Changing a minibinder for a Thermoproteaceae histidine kinase

The target is a histidine kinase from Thermoproteaceae, possibly a single domain of it.

Target sequence: MKIGVIARRPPVTAPYNISIREAASIMAKKRIGLLVLVKEGRLFGVVSERDIIRAVAQGISPEEPASLIATRGVVTIEADEDVVKAAKLMREHGVRHLVVTKGGELYGVVSVRDIVNEVLQLKQAVEGGALDEIAPPAD

Starting binder: SDDDDIDLEQLGEDRFRFIFYDNRGRRQSVIIDLRRDSDVAILLIIEYLKDIGSERARRLAERLLRAYERHRRRRRRQ

Co-folded model of the target and the binder:
Amino acid sequence: MKIGVIARRPPVTAPYNISIREAASIMAKKRIGLLVLVKEGRLFGVVSERDIIRAVAQGISPEEPASLIATRGVVTIEADEDVVKAAKLMREHGVRHLVVTKGGELYGVVSVRDIVNEVLQLKQAVEGGALDEIAPPAD
Amino acid sequence: SDDDDIDLEQLGEDRFRFIFYDNRGRRQSVIIDLRRDSDVAILLIIEYLKDIGSERARRLAERLLRAYERHRRRRRRQ
Repeated sequence: MKIGVIARRPPVTAPYNISIREAASIMAKKRIGLLVLVKEGRLFGVVSERDIIRAVAQGISPEEPASLIATRGVVTIEADEDVVKAAKLMREHGVRHLVVTKGGELYGVVSVRDIVNEVLQLKQAVEGGALDEIAPPAD
Repeated sequence: SDDDDIDLEQLGEDRFRFIFYDNRGRRQSVIIDLRRDSDVAILLIIEYLKDIGSERARRLAERLLRAYERHRRRRRRQ
């Protein structure tokens, strides 16, 4: 299964230089766990909910730029790659989101929840949950 | 919240019923079998539980991880 089919699109983006407060507001309003920061239309970094929480715990002013707390070495995956590769990247890098690219361009975002829900739905369908509920024919 | 209703029911030494919410918010269940399912699938479910972040989800993740590690050690000793 290609990761581009699972990816959430369009990615929610913001300029790299918005404040931490603005980033948190966008994330809360859109109910997302990851915000993609862009600079001149290109991927700059990402801000997670955990980054926001950490910034608050460290006493960083919410008026500071979100780029201050962003992860710059973003783990990416091409949209035509398989979900198995996505899962391996998440485990290897200790991340719960990947930025999805298509031809090197920002395409979407995928989370561990997105992958797991898709995998589990396929597993449930293949294992025949409906067949497990069907009583054997009477003799 | 969806994290309060998730569950991992023991069915056997290496078998569980995992109860989760799909992307549409519907309650679903699936059988996890450590002897049949890939390591990647099991580790993904553990990461899913950790991502939820509640104390309940964390305990379920730890329980599944311990079972996975025990199973993996048995497999390697054989």

Every structure and binding outcome here is a computed prediction, untested in the lab.

Q: What happens with F to Y at position 20 and V to E at position 40? The binder's F20, on strand 2, rests on target L120, while V40, on helix 1, grazes target A87 and K88.

A: Predicted binding is improved, and this mutant becomes the baseline for further changes. Y20 keeps the L120 contact, and E40 lies against target V84. The binder's N23 and I31 gain backbone hydrogen bonds to target N117 and E127, though its V30 loses L120. Glutamate may suit the nearby positive K88, but either change could be responsible.

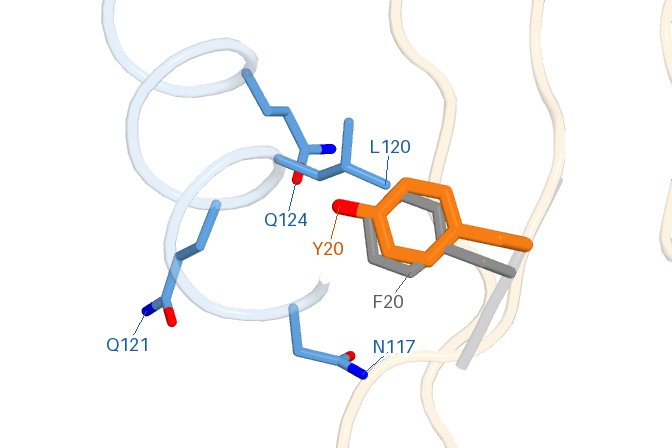
F to Y at position 20, with the old side chain gray, the new one orange, and target N117, L120, Q121 and Q124 blue. Each close-up shows one of several predicted models, with close polar atoms joined by dashes; a bond that most other predictions lack is treated as absent in the text.

Q: How about D to Y at position 22 and Y to F at position 48? D22, on strand 2, brushes target N117, and Y48, on helix 1, leans on target R113 and V116.

A: Predicted binding is sharply reduced, so the baseline stays. The mutant cannot be placed reliably on the target, leaving no contacts to read. Losing an acid and a hydroxyl near polar target residues may be costly.

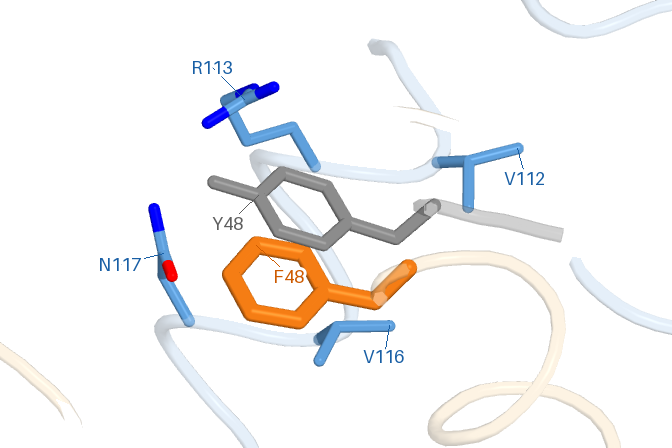
Y to F at position 48, near target R113 and V116.

Q: What about Y to W at position 20 and D to K at position 37? Y20 sits on target L120, and the loop residue D37 forms a salt bridge with target K123.

A: Both changes are dropped, as predicted binding is greatly reduced. No convincing complex emerges. Lysine would face another positive charge in K123, and tryptophan may be too bulky for its spot.

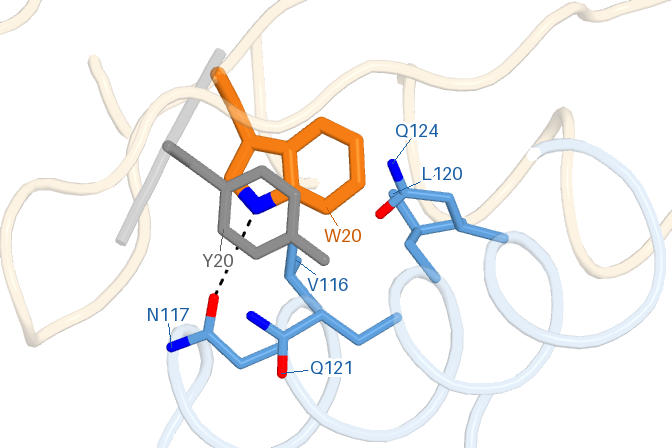
Y to W at position 20, with target N117, L120 and Q124.

Q: What do V to A at position 30 and R to E at position 36 do? V30, on strand 3, touches target Q124, while R36, in a loop, has no lasting target contact.

A: Predicted binding is improved, and both join the baseline. A30 now meets target L120, and E36 stays out of contact. The smaller side chain may let the strand settle closer, though the charge reversal could also help from a distance.

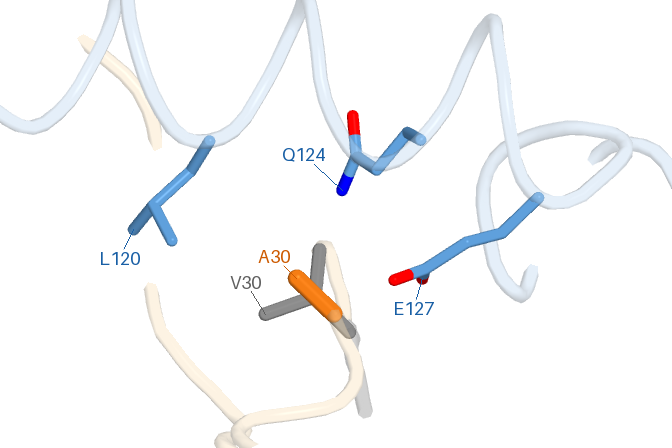
V to A at position 30, beside target L120, Q124 and E127.

Q: How do K to E at position 50 and D to F at position 51 fare? On helix 1, K50 skims target R96, while D51 lies against it and forms a salt bridge.

A: Predicted binding is reduced, and neither is kept. Both new residues make backbone hydrogen bonds with R96, and F51 rests against it. These probably fail to make up for the lost charge pair.

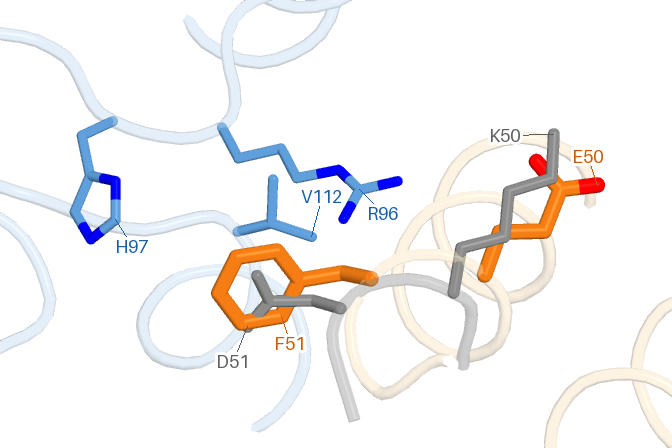
D to F at position 51 and K to E at position 50, near target R96, H97 and V112.

Q: What follows from F to M at position 18 and A to L at position 41? F18, on strand 2, contacts target L120, and A41, on helix 1, has no steady target partner.

A: This mutant takes over as the baseline, with predicted binding improved. M18 holds on to L120, and L41 reaches target V119. Leucine plausibly covers nonpolar surface that alanine cannot reach, although methionine may share the credit.

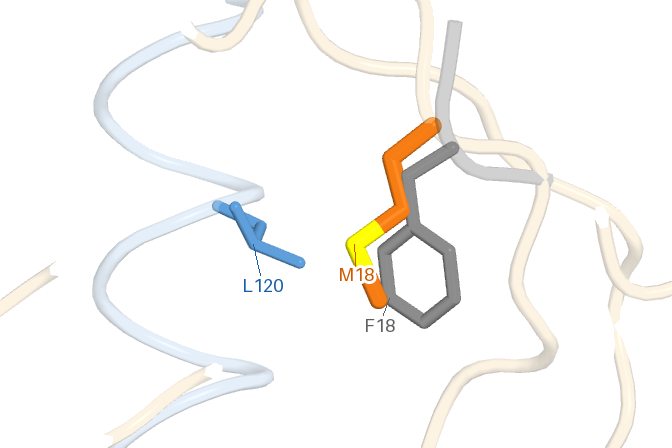
F to M at position 18, next to target L120.

Q: And D to K at position 22 with L to W at position 44? D22 lightly touches target N117, while L44, on helix 1, nestles among target A87, V112, I115 and V116.

A: Predicted binding is strongly reduced, and the baseline stands. There is no dependable bound structure. Tryptophan probably overfills the nonpolar pocket that holds leucine, but the charge reversal at 22 may also hurt.

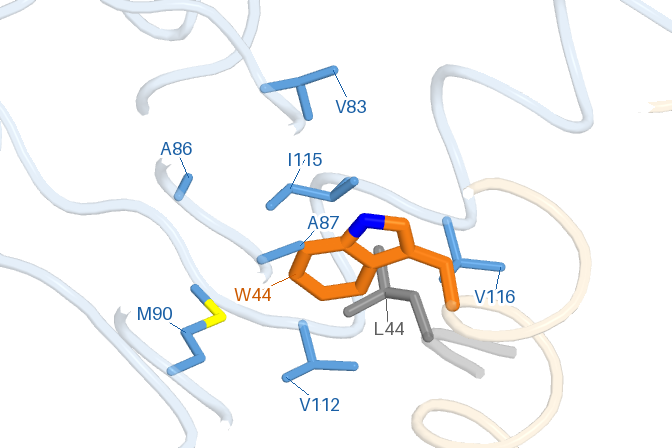
L to W at position 44, among target A87, V112, I115 and V116.

Q: What comes of S to P at position 38 and R to T at position 63? Neither S38, in a loop, nor R63, on helix 2, consistently touches the target.

A: Predicted binding is improved, so both carry forward. P38 sits against target V84, while T63 makes no contact. The binder's Y20 gains a hydrogen bond to the backbone of target L120, and its N23 loosens from target N117. Proline may both add nonpolar contact and stiffen the loop leading into helix 1.

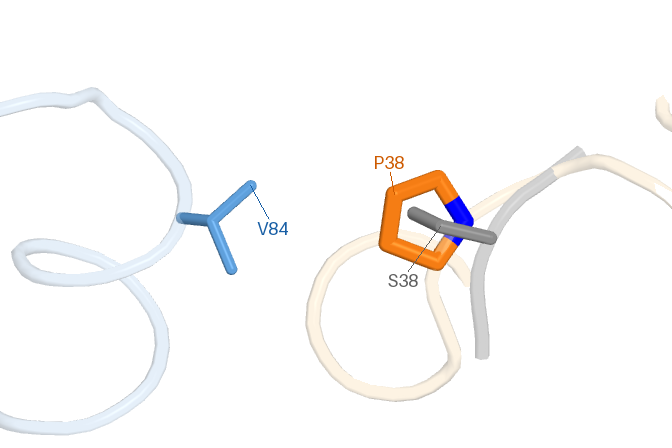
S to P at position 38, beside target V84.

Q: What if a mutant combines Y to F at position 20, N to D at position 23, A to L at position 30 and I to V at position 46? Y20 and A30 rest on target L120, with Y20 also hydrogen bonded to its backbone. The loop residue N23 grazes target N117 and Q121, and I46, on helix 1, is out of contact.

A: Predicted binding is heavily reduced, and the mutant is discarded. Its placement is too uncertain to show why. Phenylalanine lacks the hydroxyl for that hydrogen bond, and leucine may crowd position 30.

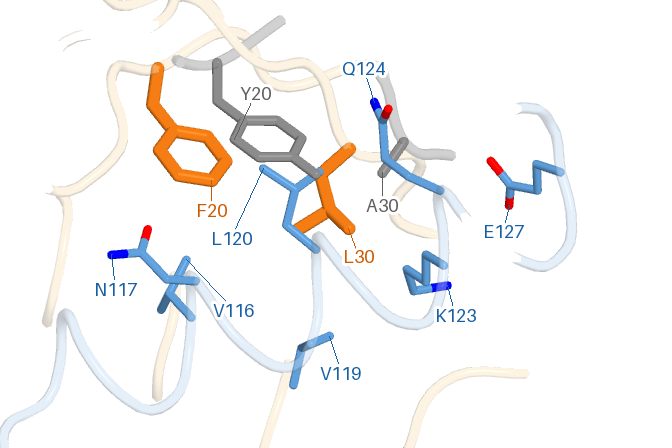
A to L at position 30 and Y to F at position 20, around target L120, K123 and Q124.

Q: How does R to M at position 17 go with Y to L at position 20? R17, on strand 2, has no regular target contact, while Y20 lies on target L120 and hydrogen bonds to its backbone.

A: The baseline holds, because predicted binding is greatly reduced. L20 touches target N117 and L120 without the hydrogen bond, and M17 stays clear. Strand 3 picks up contacts with target Q121, K123 and Q124, but the binder's I45 loses target V116. Nonpolar contact alone seems a poor substitute for tyrosine's ring and hydroxyl.

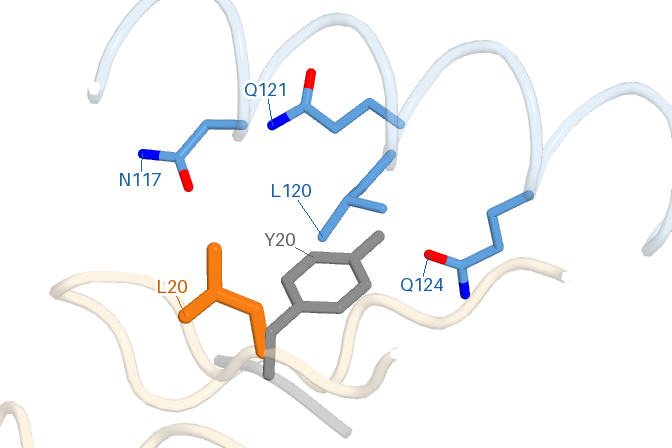
Y to L at position 20, with target N117, L120, Q121 and Q124.

Q: What is the effect of Q to W at position 28 and S to D at position 29? On strand 3, Q28 hydrogen bonds to target Q124, and S29 brushes target Q124 and E127.

A: Predicted binding is reduced, so both are set aside. W28 lies against target Q121 and Q124, and the strand gains backbone hydrogen bonds with target K123, Q124 and A125. However, the Q28 hydrogen bond disappears, as do those from binder Y20 and I31 to target L120 and E127. Those losses may outweigh the gains.

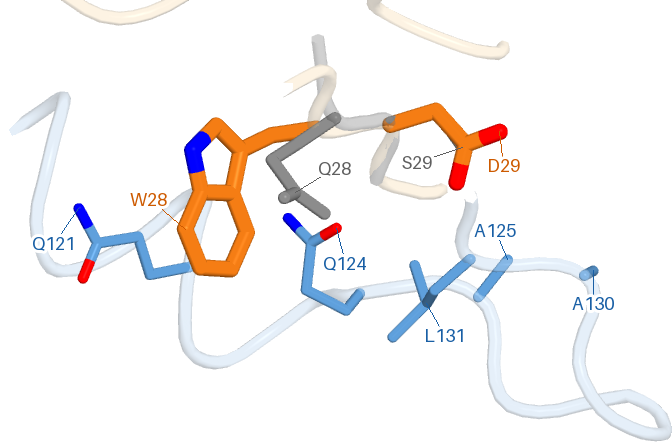
Q to W at position 28 and S to D at position 29, with the old binder laid onto the new pose near target Q121, Q124 and A125.

Q: What about D to P at position 5, Y to I at position 21, E to D at position 47 and R to E at position 70? E47, on helix 1, forms a salt bridge with target R96. D5 in a loop, Y21 on strand 2 and R70 on helix 2 have no stable target contacts.

A: Predicted binding is improved, and all four enter the baseline. D47 loses the salt bridge, I21 just reaches target N117, and P5 and E70 stay out of contact. Binder Y20 and S29 gain hydrogen bonds to target Q124 and A125, and N23 settles on target N117. Meanwhile, binder I31 loses target E127, and E40 loses a salt bridge to target R91. These mixed contacts do not clearly explain the gain.

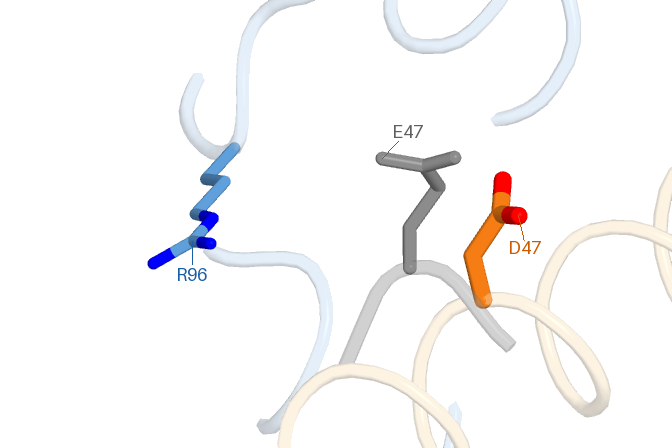
E to D at position 47, near target R96.

Q: What do Y to K at position 20, Q to E at position 28 and L to R at position 44 bring? Y20 sits on target L120, both Y20 and Q28 hydrogen bond to target Q124, and L44 occupies the pocket around target A87 and V116.

A: Predicted binding is severely reduced, and nothing is kept. No trustworthy complex is found. Burying arginine's charge in a nonpolar pocket is a likely cost, as is losing the ring at 20.

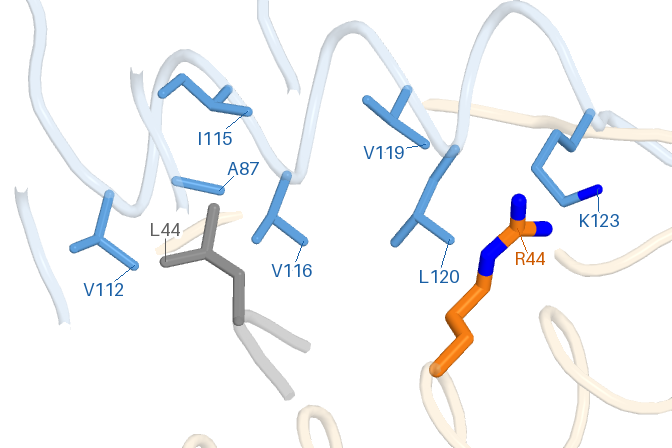
L to R at position 44, with the mutant laid onto the baseline's pose near target A87, V112, I115 and V116.

Q: How does a mutant do with Y to L at position 20, N to Y at position 23, R to I at position 27 and L to A at position 41? Y20 engages target L120 and Q124, N23 meets target N117, R27 on strand 3 skims target E133, and L41 spans target V84 and V119.

A: With predicted binding sharply reduced, the baseline remains. The bound arrangement is unresolved. Leucine at 20 again accompanies a large drop, and alanine at 41 would give up nonpolar contact, but neither is tested alone.

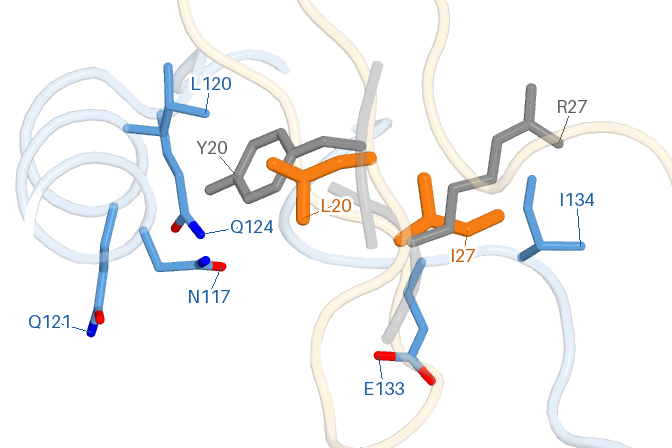
Y to L at position 20 and R to I at position 27, with the mutant laid onto the baseline's pose near target L120, Q124 and E133.

Q: And D to S at position 22, A to M at position 30 and L to Y at position 41? D22 grazes target N117, A30 lies against target L120 and K123, and L41 touches target V84 and V119.

A: Predicted binding is greatly reduced, so these are dropped. Without a reliable structure, crowding at 30 and 41 is only a guess. D22 may also matter more than its faint contact suggests.

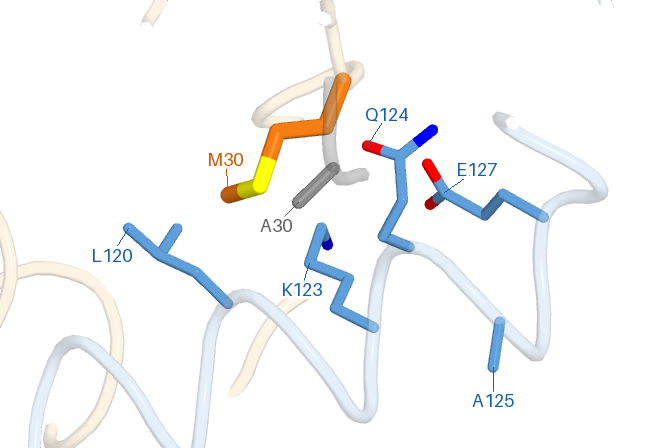
A to M at position 30, beside target L120, K123 and Q124.

Q: What happens with D to Y at position 37, L to A at position 41, I to K at position 45 and Y to L at position 48? D37 pairs with target K123. Along helix 1, L41 covers target V84 and V119, I45 meets target V116, and Y48 leans on target R113 and V116.

A: The mutant is discarded, its predicted binding strongly reduced. It finds no clear seat on the target. Removing a salt bridge, trimming nonpolar contact and placing a charge against V116 could each contribute.

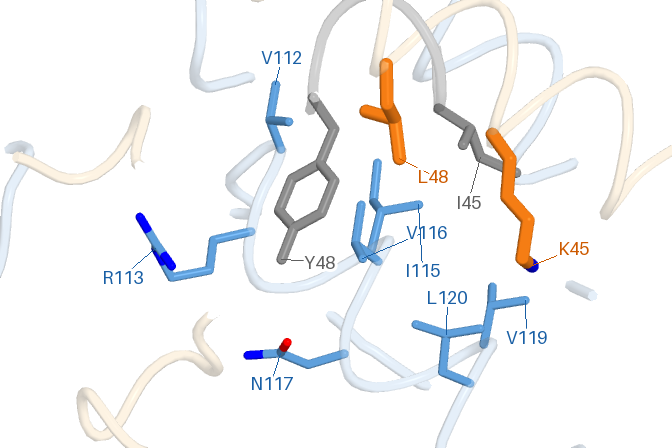
Y to L at position 48 and I to K at position 45, near target R113, V116 and V119.

Q: How about D to H at position 37 and E to Q at position 40? D37 has its salt bridge to target K123, and E40 rests on target V84 and K88.

A: Predicted binding is reduced by a wide margin, leaving the baseline in place. H37 and Q40 touch the same partners, but the salt bridge is gone, the binder shifts, and its I31 loses a backbone hydrogen bond to K123. This suggests that negative charge matters beside these target lysines.

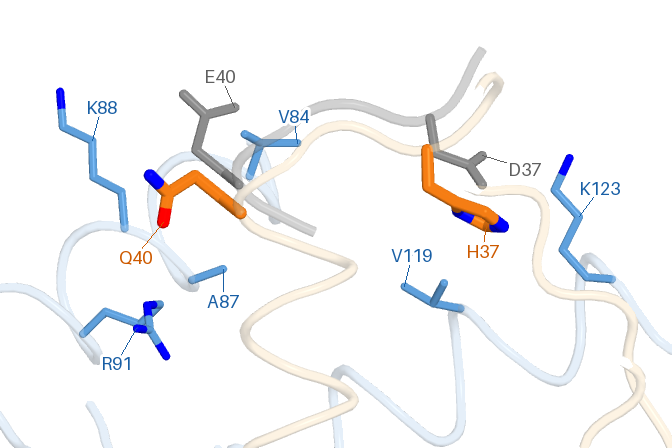
E to Q at position 40 and D to H at position 37, with target V84, K88 and K123.

Q: What comes of I to L at position 6, Y to E at position 48 and R to E at position 66? Y48 lies on target R113 and V116, while I6 in a loop and R66 on helix 2 lack steady target contacts.

A: Predicted binding is improved, and all three are kept. E48 retains both contacts and adds salt bridges to target R96 and R113, while binder D51 gains bridges to target R50 and R113. L6 and E66 remain out of contact. Glutamate probably suits this arginine cluster, though the other changes may contribute.

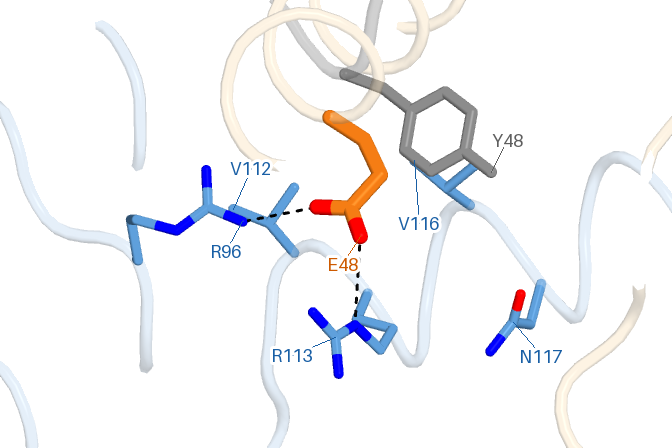
Y to E at position 48, near target R96, R113 and V116.

That mutant is the best design overall, with a confidently modelled interface and predicted binding greatly improved over the start.

Final binder: SDDDPLDLEQLGEDRFRMIYIDNRGRRQSAIIDLREDPDELILLIIDELKDIGSERARRLAETLLEAYEEHRRRRRRQ

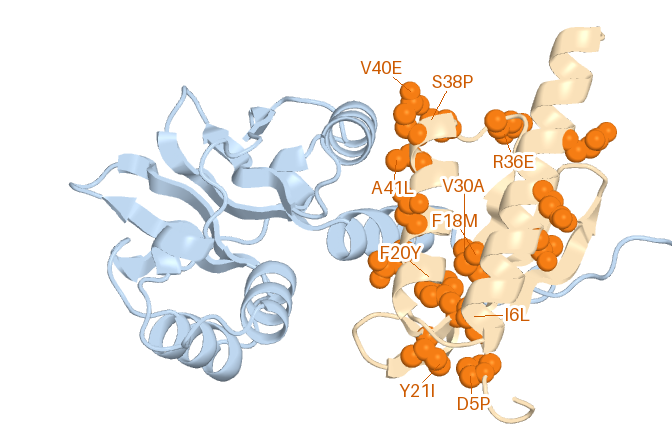
The whole final complex, with the target pale blue, the binder pale orange, and side chains that differ from the start as orange spheres.

The predictions favor a binder with a snug nonpolar center and acidic edges. The center uses leucine at 44 in the pocket of target A87, V112, I115 and V116, leucine at 41 across target V83, V84 and V119, isoleucine at 45 on target V116, and proline at 38 on target V84. Around target L120, they favor methionine at 18, a small alanine at 30, and tyrosine at 20, which joins glutamine at 28 in hydrogen bonding to target Q124. The binder's backbone at 29 and 31 pairs with that of target A125 and K123.

At the edges, the predictions favor aspartate at 37 for target K123, glutamate at 40 beside target K88, and acids at 48 and 51 for the cluster of target R50, R96 and R113. Since every mutant combines changes, what to avoid is an inference: bulky residues at 30, 41 or 44, positive charges at 44 or 45, replacing the tyrosine at 20, and giving up the acids at 22, 37, 40 or 51.